Tuning a nanobody against a putative DNA primase

The nanobody covered a patch of strands and neighbouring loops on a putative DNA primase from Parachlamydiales, where a tryptophan and two phenylalanines lay among lysines, serines and glycines. Nothing was tested at the bench: the structures and every change in binding described here are a model's predictions.

Target sequence, possibly one domain of the protein: MKYIKESHRSINTLKLKELIDPIDFYSDEGHDVETRKKGEWKSGGLCPFHNDRKAGSFFISSSNGAFKCFSCGASGGDVIAYTQKKYELPFLEACQRLSKKWGAYE

Starting nanobody: QVQLQESGGGLVQAGGSLRLSCAASGRVDDLSDMAWFRQTPGKEREFVAAIFLEIGLELYADSVKGRLTISRGNAKNTVSLQMNVLKPDDTAVYYCAAMVFNGHQPGIYWGQGTQVTVSS

This is the structural model for those sequences.
């Protein structure tokens, strides 16, 4: 369990990750997430971290929001890491962005 | 400094099988995944399959589903690609890749490639 210190409110990062469904998150970010196949890891369409013109090597985890691109090496363990990398944000700011969008204050 | 050595390429008739192997050596402590890519002249390198080395989870491109199987080899940091029911369109140079996604030196390390040629 982790809490981020903030001068006038706290962000529960564990609850933030539990409230954000990875499939919904990645779809909202514009990814064409393959949902017809069973299993934790799904094709996530085009990779946003390199000039990807052919989908096939960007994958996301439906269980915890982790992502990997086997073409460029971009990766992260959850939707917070994705947000940090895509928007070039420090951890606290990525959590703040997600909390505002997905409504996970405590 | 990760070195990759592919083997097993060659010429095979359509419908036939090949087994590719790849071993990673050098600074492999942070190596998390290995993968196969392929490339035909004039096209971008295409993802074929990957495996999470620790747990054996396999991921495949849609174009190869059901015909190609990636697996861990007998030695640590070794993978194989079993290729069945080969088609002329599978003709390509096949590259082994080794990934450090979360470690001190993140990046992708590439082998020299092995030619697979499928005759009709």
């Amino acid at each position: 369990m982790k809490y981020i210190k903030e001068s006038h409110r706290s962000i529960n990062t564990l609850k933030l990750k539990e409230l954000i469904d990875p499939i919904d998150f990645y779809s909202d970010e514009g990814h064409d997430v393959e949902t017809r196949k069973k299993g934790e890891w799904k094709s996530g369409g085009l990779c946003p971290f390199h000039n990807d013109r052919k989908a096939g090597s960007f994958f996301i985890s439906s269980s915890n929001g982790a992502f990997k691109c086997f073409s460029c090496g971009a990766s992260g363990g959850d939707v917070i890491a994705y947000t940090q990398k895509k928007y070039e944000l420090p951890f606290l700011e990525a959590c703040q962005r997600l909390s505002k969008k997905w409504g996970a204050y405590e | 400094q990760v070195q990759l050595q592919e083997s097993g390429g060659g010429l095979v008739q359509a419908g036939g099988s090949l087994r590719l192997s790849c071993a990673a050596s050098g600074r492999v402590d942070d190596l998390s995944d290995m993968a196969w890519f392929r490339q035909t002249p004039g096209k971008e390198r295409e993802f074929v399959a990957a495996i999470f080395l620790e747990i054996g989870l396999e991921l495949y491109a849609d174009s190869v589903k059901g015909r190609l199987t990636i697996s861990r080899g007998n030695a640590k940091n070794t993978v194989s690609l079993q290729m069945n029911v080969l088609k002329p369109d599978d003709t390509a140079v096949y590259y082994c890749a080794a990934m450090v996604f979360n470690g001190h030196q993140p990046g992708i390390y590439w082998g020299q490639g092995t030619q697979v040629t499928v005759s009709s």

Residues are numbered sequentially along each chain, with no antibody numbering scheme. At the start, the target's F70 lay against the binder's D33, F37, F47, A50, L59 and M99, while the target's W41 met F52, L57 and L59 of the binder's CDR2. Binder D33, in CDR1, formed a salt bridge with target K68. In each round a script made mutations, always in the binder, on the best design so far, called the template. A variant replaced the template only if it ranked better.

1. A50M and L59F in CDR2, with F101V in CDR3, ranked far worse than the starting design. Binder A50 and L59 had both rested against target F70, and F101 against target K68, G73 and S75. The variant could not be placed reliably. Crowding around F70 was a plausible cause, though the three mutations could not be separated.

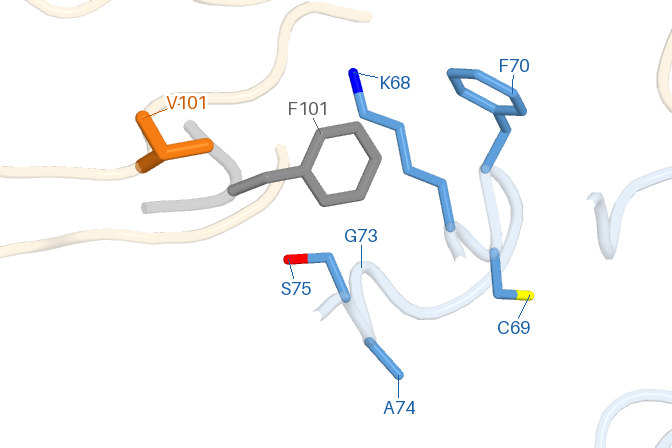
F101V near target K68, G73 and S75, with the variant overlaid on the template's pose, the old side chain gray, the new one orange and target residues blue. In every panel, a dashed line is a polar contact in that particular model; the text follows the consensus of the predictions, so the two can differ.

2. M99D and I108R, both in CDR3, made binding far less likely by the model. Binder M99 had touched target F70, and I108 had lain along target S71, C72 and G73. Two hydrophobic side chains became charged at once, but with no dependable pose it was unclear how either behaved. The starting design remained the template.

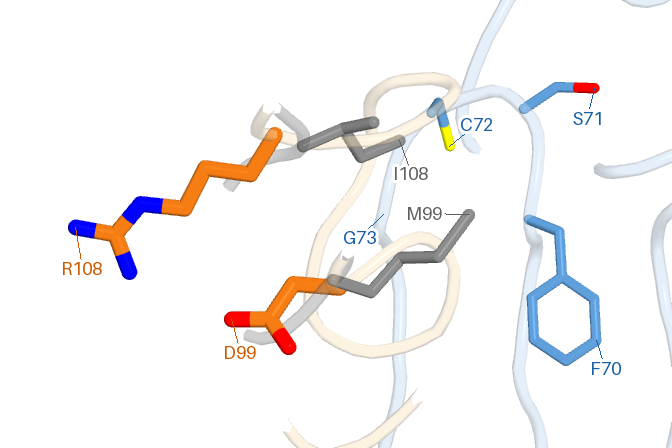
I108R and M99D overlaid on the template's pose, beside target F70, S71, C72 and G73.

3. L57D in CDR2, with H104K and I108R in CDR3, ranked better and became the template. Where the leucine had only leaned on target W41, D57 also reached G39 and hydrogen-bonded to the backbone of E40 and W41. Binder R108 gave up the isoleucine's contacts for a hydrogen bond to the target's F70 backbone, despite sitting near the like charge of K68. Position 104 had no lasting contact either way. The pose shifted, and binder E44 lost its salt bridge to target R53. The new backbone bonds probably outweighed such losses, although no single mutation could be credited.

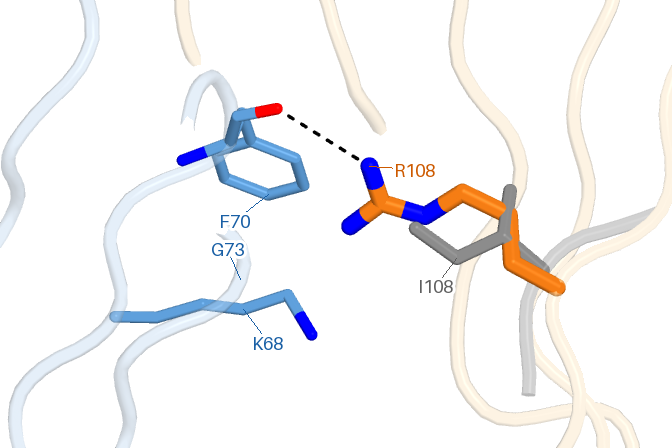
I108R with target K68, F70 and G73, the old binder overlaid on the new pose.

4. With A50L, E58D and L59W in CDR2, the ranking fell far below the template's. Binder E58 had bonded to target K37 through a backbone hydrogen bond, while A50 and L59 flanked target F70. No trustworthy complex emerged. As in round 1, both flanking side chains had grown, which suggested limited room there.

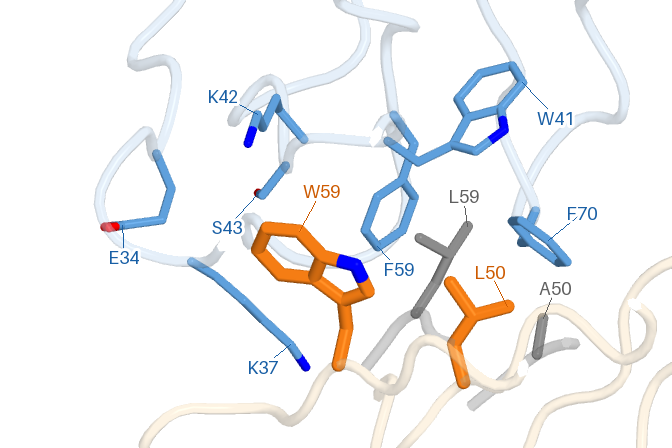
L59W and A50L among target K37, W41, F59 and F70.

5. I55H and D57N in CDR2, plus R108S in CDR3, ranked far worse. Binder I55 had only grazed target E40 and W41, but D57 and R108 had supplied the backbone hydrogen bonds gained in round 3. Altering both may have loosened two anchors together, and the model found no convincing placement.

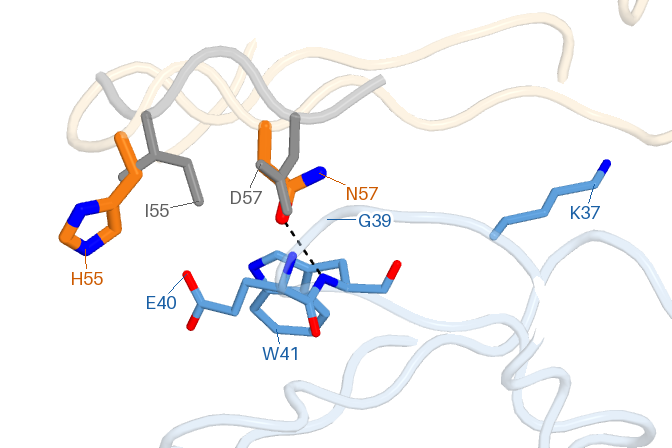
D57N and I55H beside target K37, G39, E40 and W41.

6. The CDR2 mutations I55V, D57N and L59M also left the nanobody far less likely to bind, by the model. The pose was uncertain even with binder R108 intact. Valine and methionine kept the hydrophobic character of the side chains near target W41, so suspicion fell on D57N, shared with the previous round.

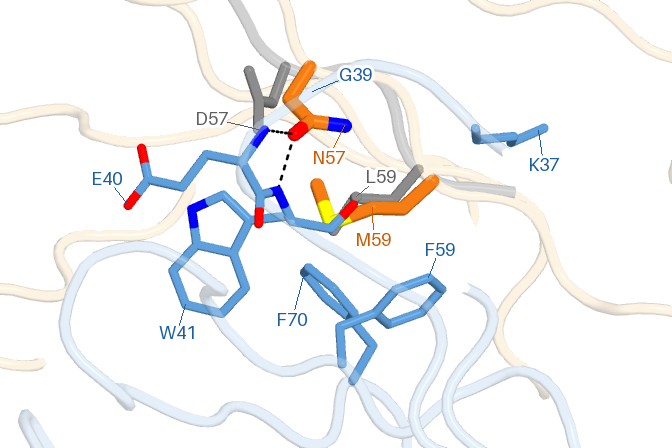
D57N and L59M with target G39, E40, W41, F59 and F70.

7. D57N alone ranked far worse. It gave no reliable pose, so this mutation could have accounted for rounds 5 and 6 by itself. Asparagine is nearly the shape of aspartate, but lacks the charge and trades one acceptor oxygen for a donor group. The backbone of target E40 and W41 apparently needed a carboxylate, a strong acceptor for backbone NH groups.

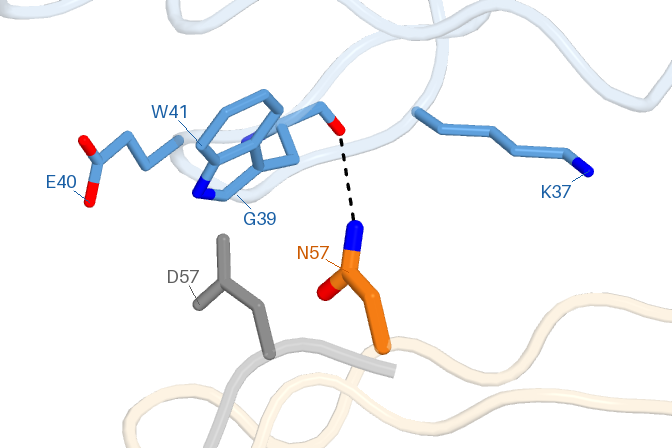
D57N next to target K37, G39, E40 and W41.

8. Pairing I55T with L59D in CDR2 produced a far worse ranking. Binder I55 had been marginal, whereas L59 had nestled among the target's W41, F59 and F70. The variant's placement was unresolved, but a carboxylate would be costly to bury among those rings, making L59D the likelier cause.

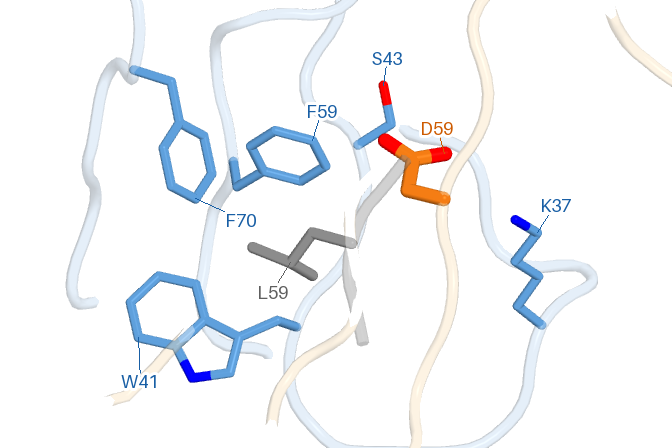
L59D among target W41, F59 and F70.

9. M99D in CDR3, on its own, ranked far better and was carried forward. In this template the methionine had merely brushed target K68. The aspartate formed a salt bridge with it, and binder D33 regained a contact with target F70 lost in round 3. The extra negative charge may also have eased the closeness of binder R108 to K68. M99D and I108R had fared badly together in round 2, so their value evidently depended on the background, which now included D57 and K104.

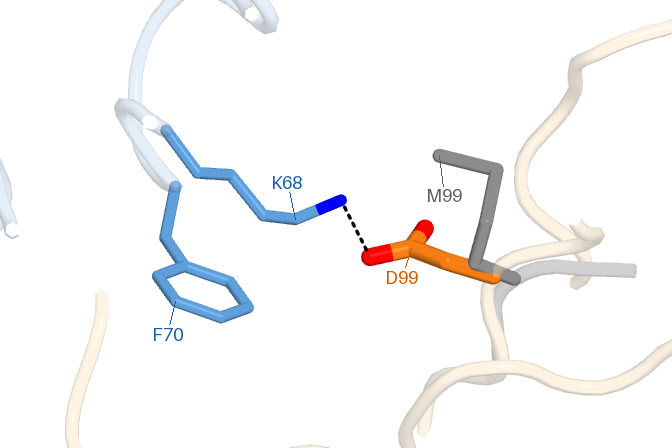
M99D with target K68 and F70.

10. F52L and L59Y in CDR2 lowered the predicted likelihood of binding. Binder F52 had spanned target W41 and K68, and the leucine held neither. Binder Y59 kept target W41 and F59, added K37 and a hydrogen bond to the W41 backbone, but left F70. The pose moved, and binder D33 lost both its K68 salt bridge and its F70 contact. New CDR2 contacts with target K37 and K38 seemingly did not repay those losses.

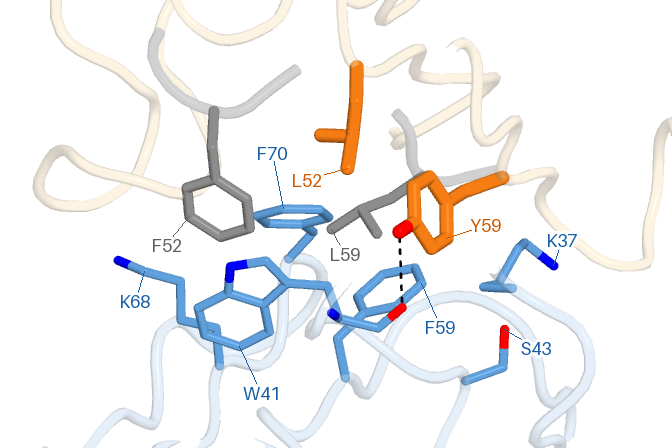
L59Y and F52L with target K37, W41, F59, K68 and F70.

11. The single mutation D57T in CDR2 ranked far worse. The aspartate's hold on target G39, E40 and W41 vanished, backbone hydrogen bonds included, and threonine made no persistent contact. Binder I55 also lost target E40, and binder L59 lost W41. Together with round 7, this suggested that the carboxylate held this side of CDR2 in place and that a neutral polar group could not substitute.

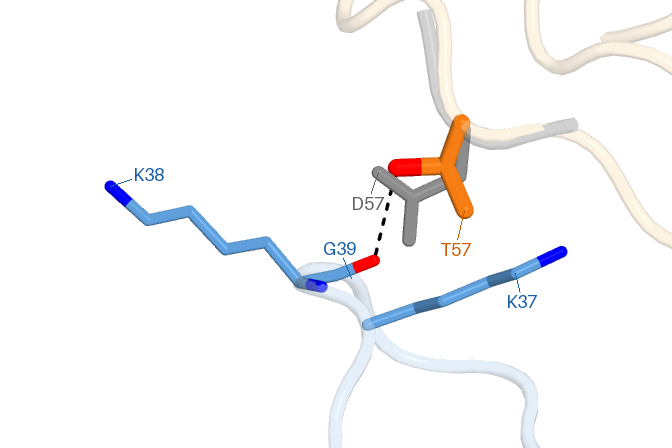
D57T near target K37, K38 and G39, the old binder overlaid on the new pose.

12. F52M in CDR2 and P106I in CDR3 ranked better, giving a new template. Binder M52 kept target W41 but released K68, and position 106 had no stable contact before or after. The gains lay elsewhere: binder I55 settled onto target W41, binder Q105 hydrogen-bonded to target K68, and the backbones of binder G103 and target G77 formed a hydrogen bond. Removing the proline may have freed CDR3, or the slimmer methionine may have opened space around K68; the pair did not distinguish these.

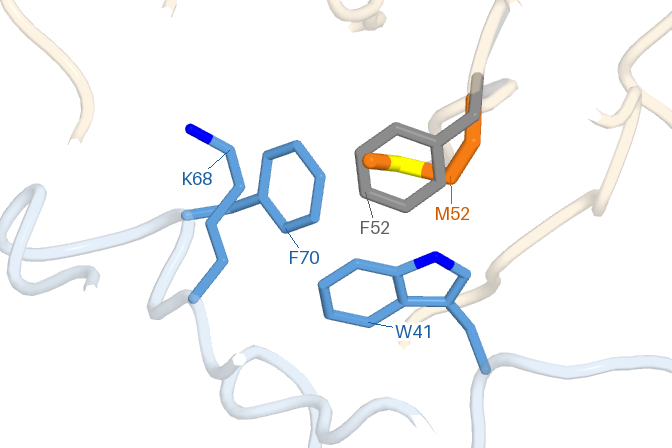
F52M with target W41, K68 and F70.

13. By the model, D99T and F101Y in CDR3 made the nanobody less likely to bind. Threonine reduced the salt bridge with target K68 to a hydrogen bond, and tyrosine lost the phenylalanine's faint touch on target S75. Binder G103 and Q105 also lost their hydrogen bonds to target G77, K68 and S75. The missing charge was a reasonable suspect, though either mutation might have unseated the loop.

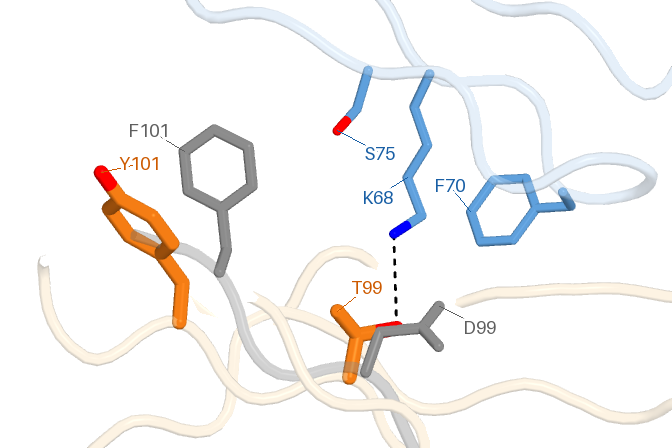
D99T and F101Y near target K68, F70 and S75.

14. D33S in CDR1, A50S in CDR2 and R108Y in CDR3 together ranked far worse. All three original residues had engaged target F70, by side-chain contact or a backbone hydrogen bond, and D33 had also paired with target K68. The model could not settle on a complex, perhaps because an acid was removed while the surroundings of F70 became more polar.

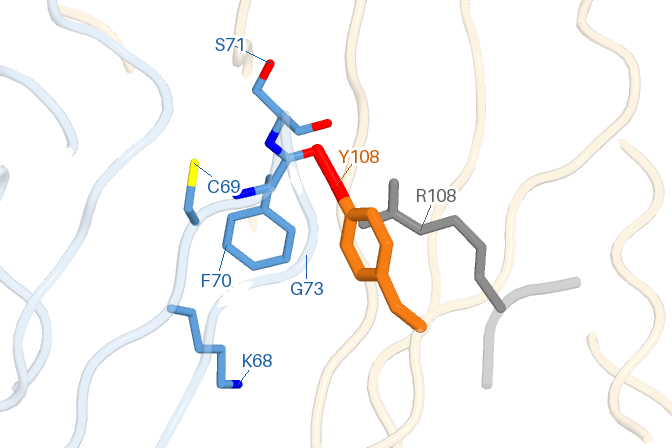
R108Y beside target K68, F70, S71 and G73.

15. A far worse ranking followed D33L in CDR1 with A50Q and L59M in CDR2. Leucine could not reproduce binder D33's salt bridge to target K68, and glutamine put a longer, polar side chain where alanine had met target F70. Either could have mattered, as could the change at binder L59, but no credible pose was available to judge from.

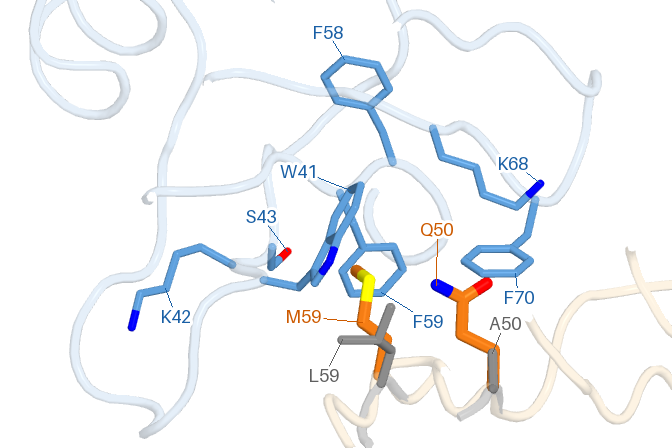
L59M and A50Q overlaid on the template's pose, with target W41, F59, K68 and F70.

16. I55D in CDR2, with D99I and K104G in CDR3, ranked worse. Binder D55 replaced contacts on target E40 and W41 with a like charge near E40, and neighbouring D57 lost its side-chain contact with target G39 and W41. Binder I99 forfeited the K68 salt bridge and only skimmed target F70. Binder G104 gained a backbone hydrogen bond to target S75, and F101 touched K68 and S75, but the poorer charge matching probably dominated.

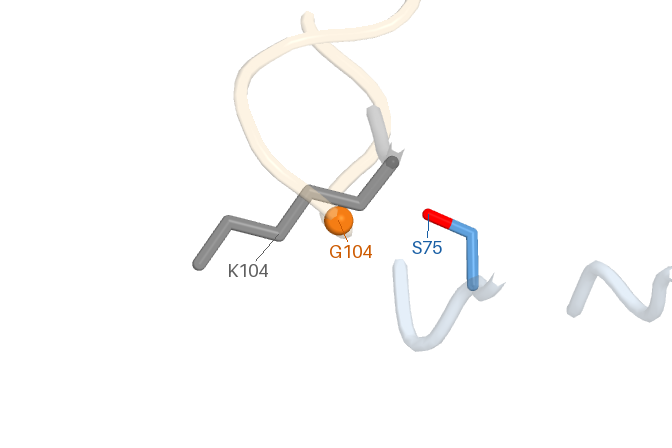
K104G next to target S75.

17. Combining F101I, K104L and R108Y in CDR3 made binding less likely by the model. Positions 101 and 104 lost their light contact with target S75. Binder Y108 lay against target K68 and F70, removing the like-charge pairing but also the hydrogen bond to the F70 backbone. Binder D33 and A35 slipped off F70, hinting that the tyrosine had disturbed the fit around that ring.

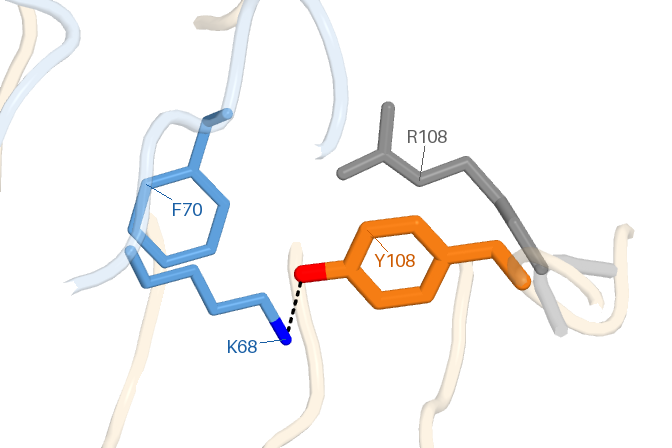
R108Y with target K68 and F70.

18. A35K in CDR1 and L59S in CDR2 ranked far worse. Binder A35 had sat directly against target F70, where a long, charged lysine probably had little room, and serine was presumably too small and polar to replace L59 among the target's aromatic rings. The pose was too uncertain to confirm either explanation.

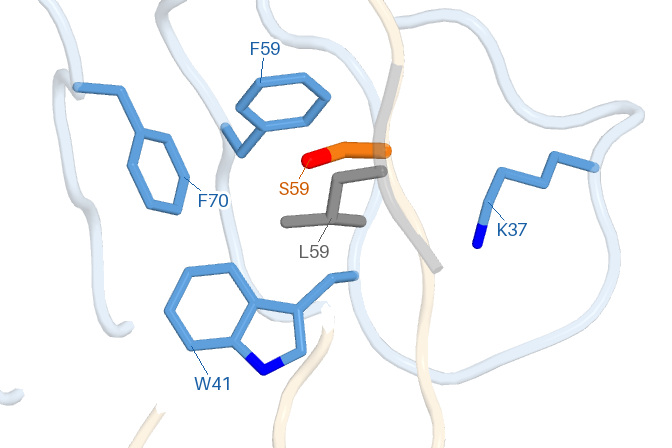
L59S overlaid on the template's pose, among target W41, F59 and F70.

19. With M52R and I55N in CDR2 and Q105R in CDR3, binding became far less likely by the model. Binder M52 and I55 had covered target W41, and Q105 had hydrogen-bonded to target K68 and S75. No reliable complex was found. The variant plausibly suffered from losing hydrophobic cover on W41 while bringing two arginines toward K68.

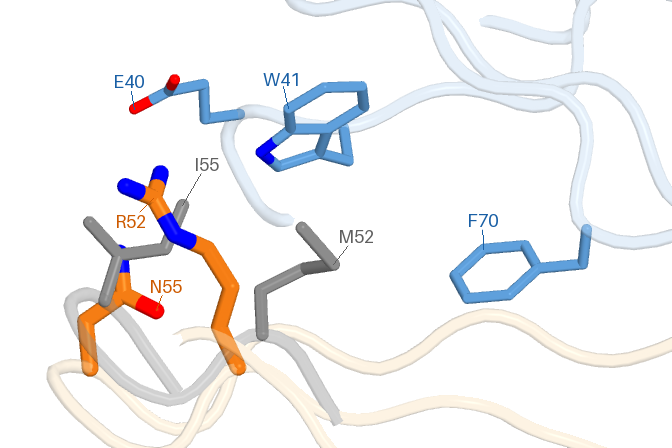
M52R and I55N overlaid on the template's pose, near target E40, W41 and F70.

The best design was the template from round 12, carrying F52M, L57D, M99D, H104K, P106I and I108R. It ranked far better than the start, and its interface was predicted with confidence.

Final nanobody: QVQLQESGGGLVQAGGSLRLSCAASGRVDDLSDMAWFRQTPGKEREFVAAIMLEIGDELYADSVKGRLTISRGNAKNTVSLQMNVLKPDDTAVYYCAADVFNGKQIGRYWGQGTQVTVSS

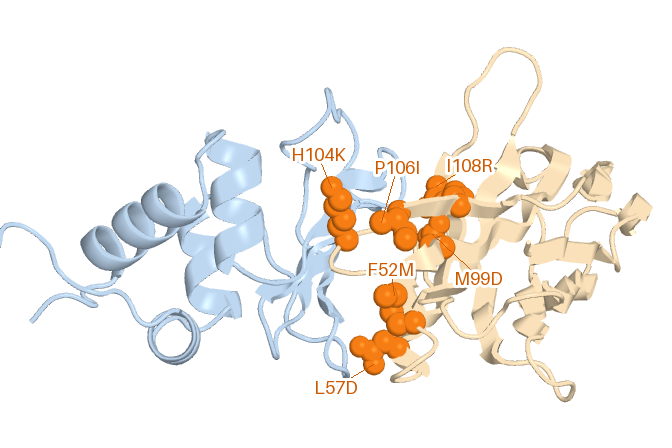
The whole final complex, with the target pale blue, the binder pale orange and the side chains that differ from the start as orange spheres.

The predictions favored a binder that enclosed the target's aromatic rings and secured the edges with well-placed acids. The firmest evidence, from single mutations, was for aspartate at binder position 57, bonding to the backbone of target E40 and W41, and at position 99, pairing with target K68. Binder D33 and Q105 completed the polar surroundings of K68. Binder R108 bonded to the target's F70 backbone, while G103 and Q105 tied CDR3 to target G77 and S75.

Around target F70, the model preferred small alanines at binder positions 35 and 50, alongside framework F37 and F47, with L59 reaching across to target W41 and F59. Hydrophobic M52 and I55 covered W41. Every variant that changed position 35, 50 or 59 ranked worse, although none changed them singly. The predictions argued against neutralizing the acids at 33, 57 or 99, putting bulk or charge into the cradle around F70, or placing an acid at position 55 beside target E40. They also showed that a mutation like M99D could fare poorly in one background and well in another.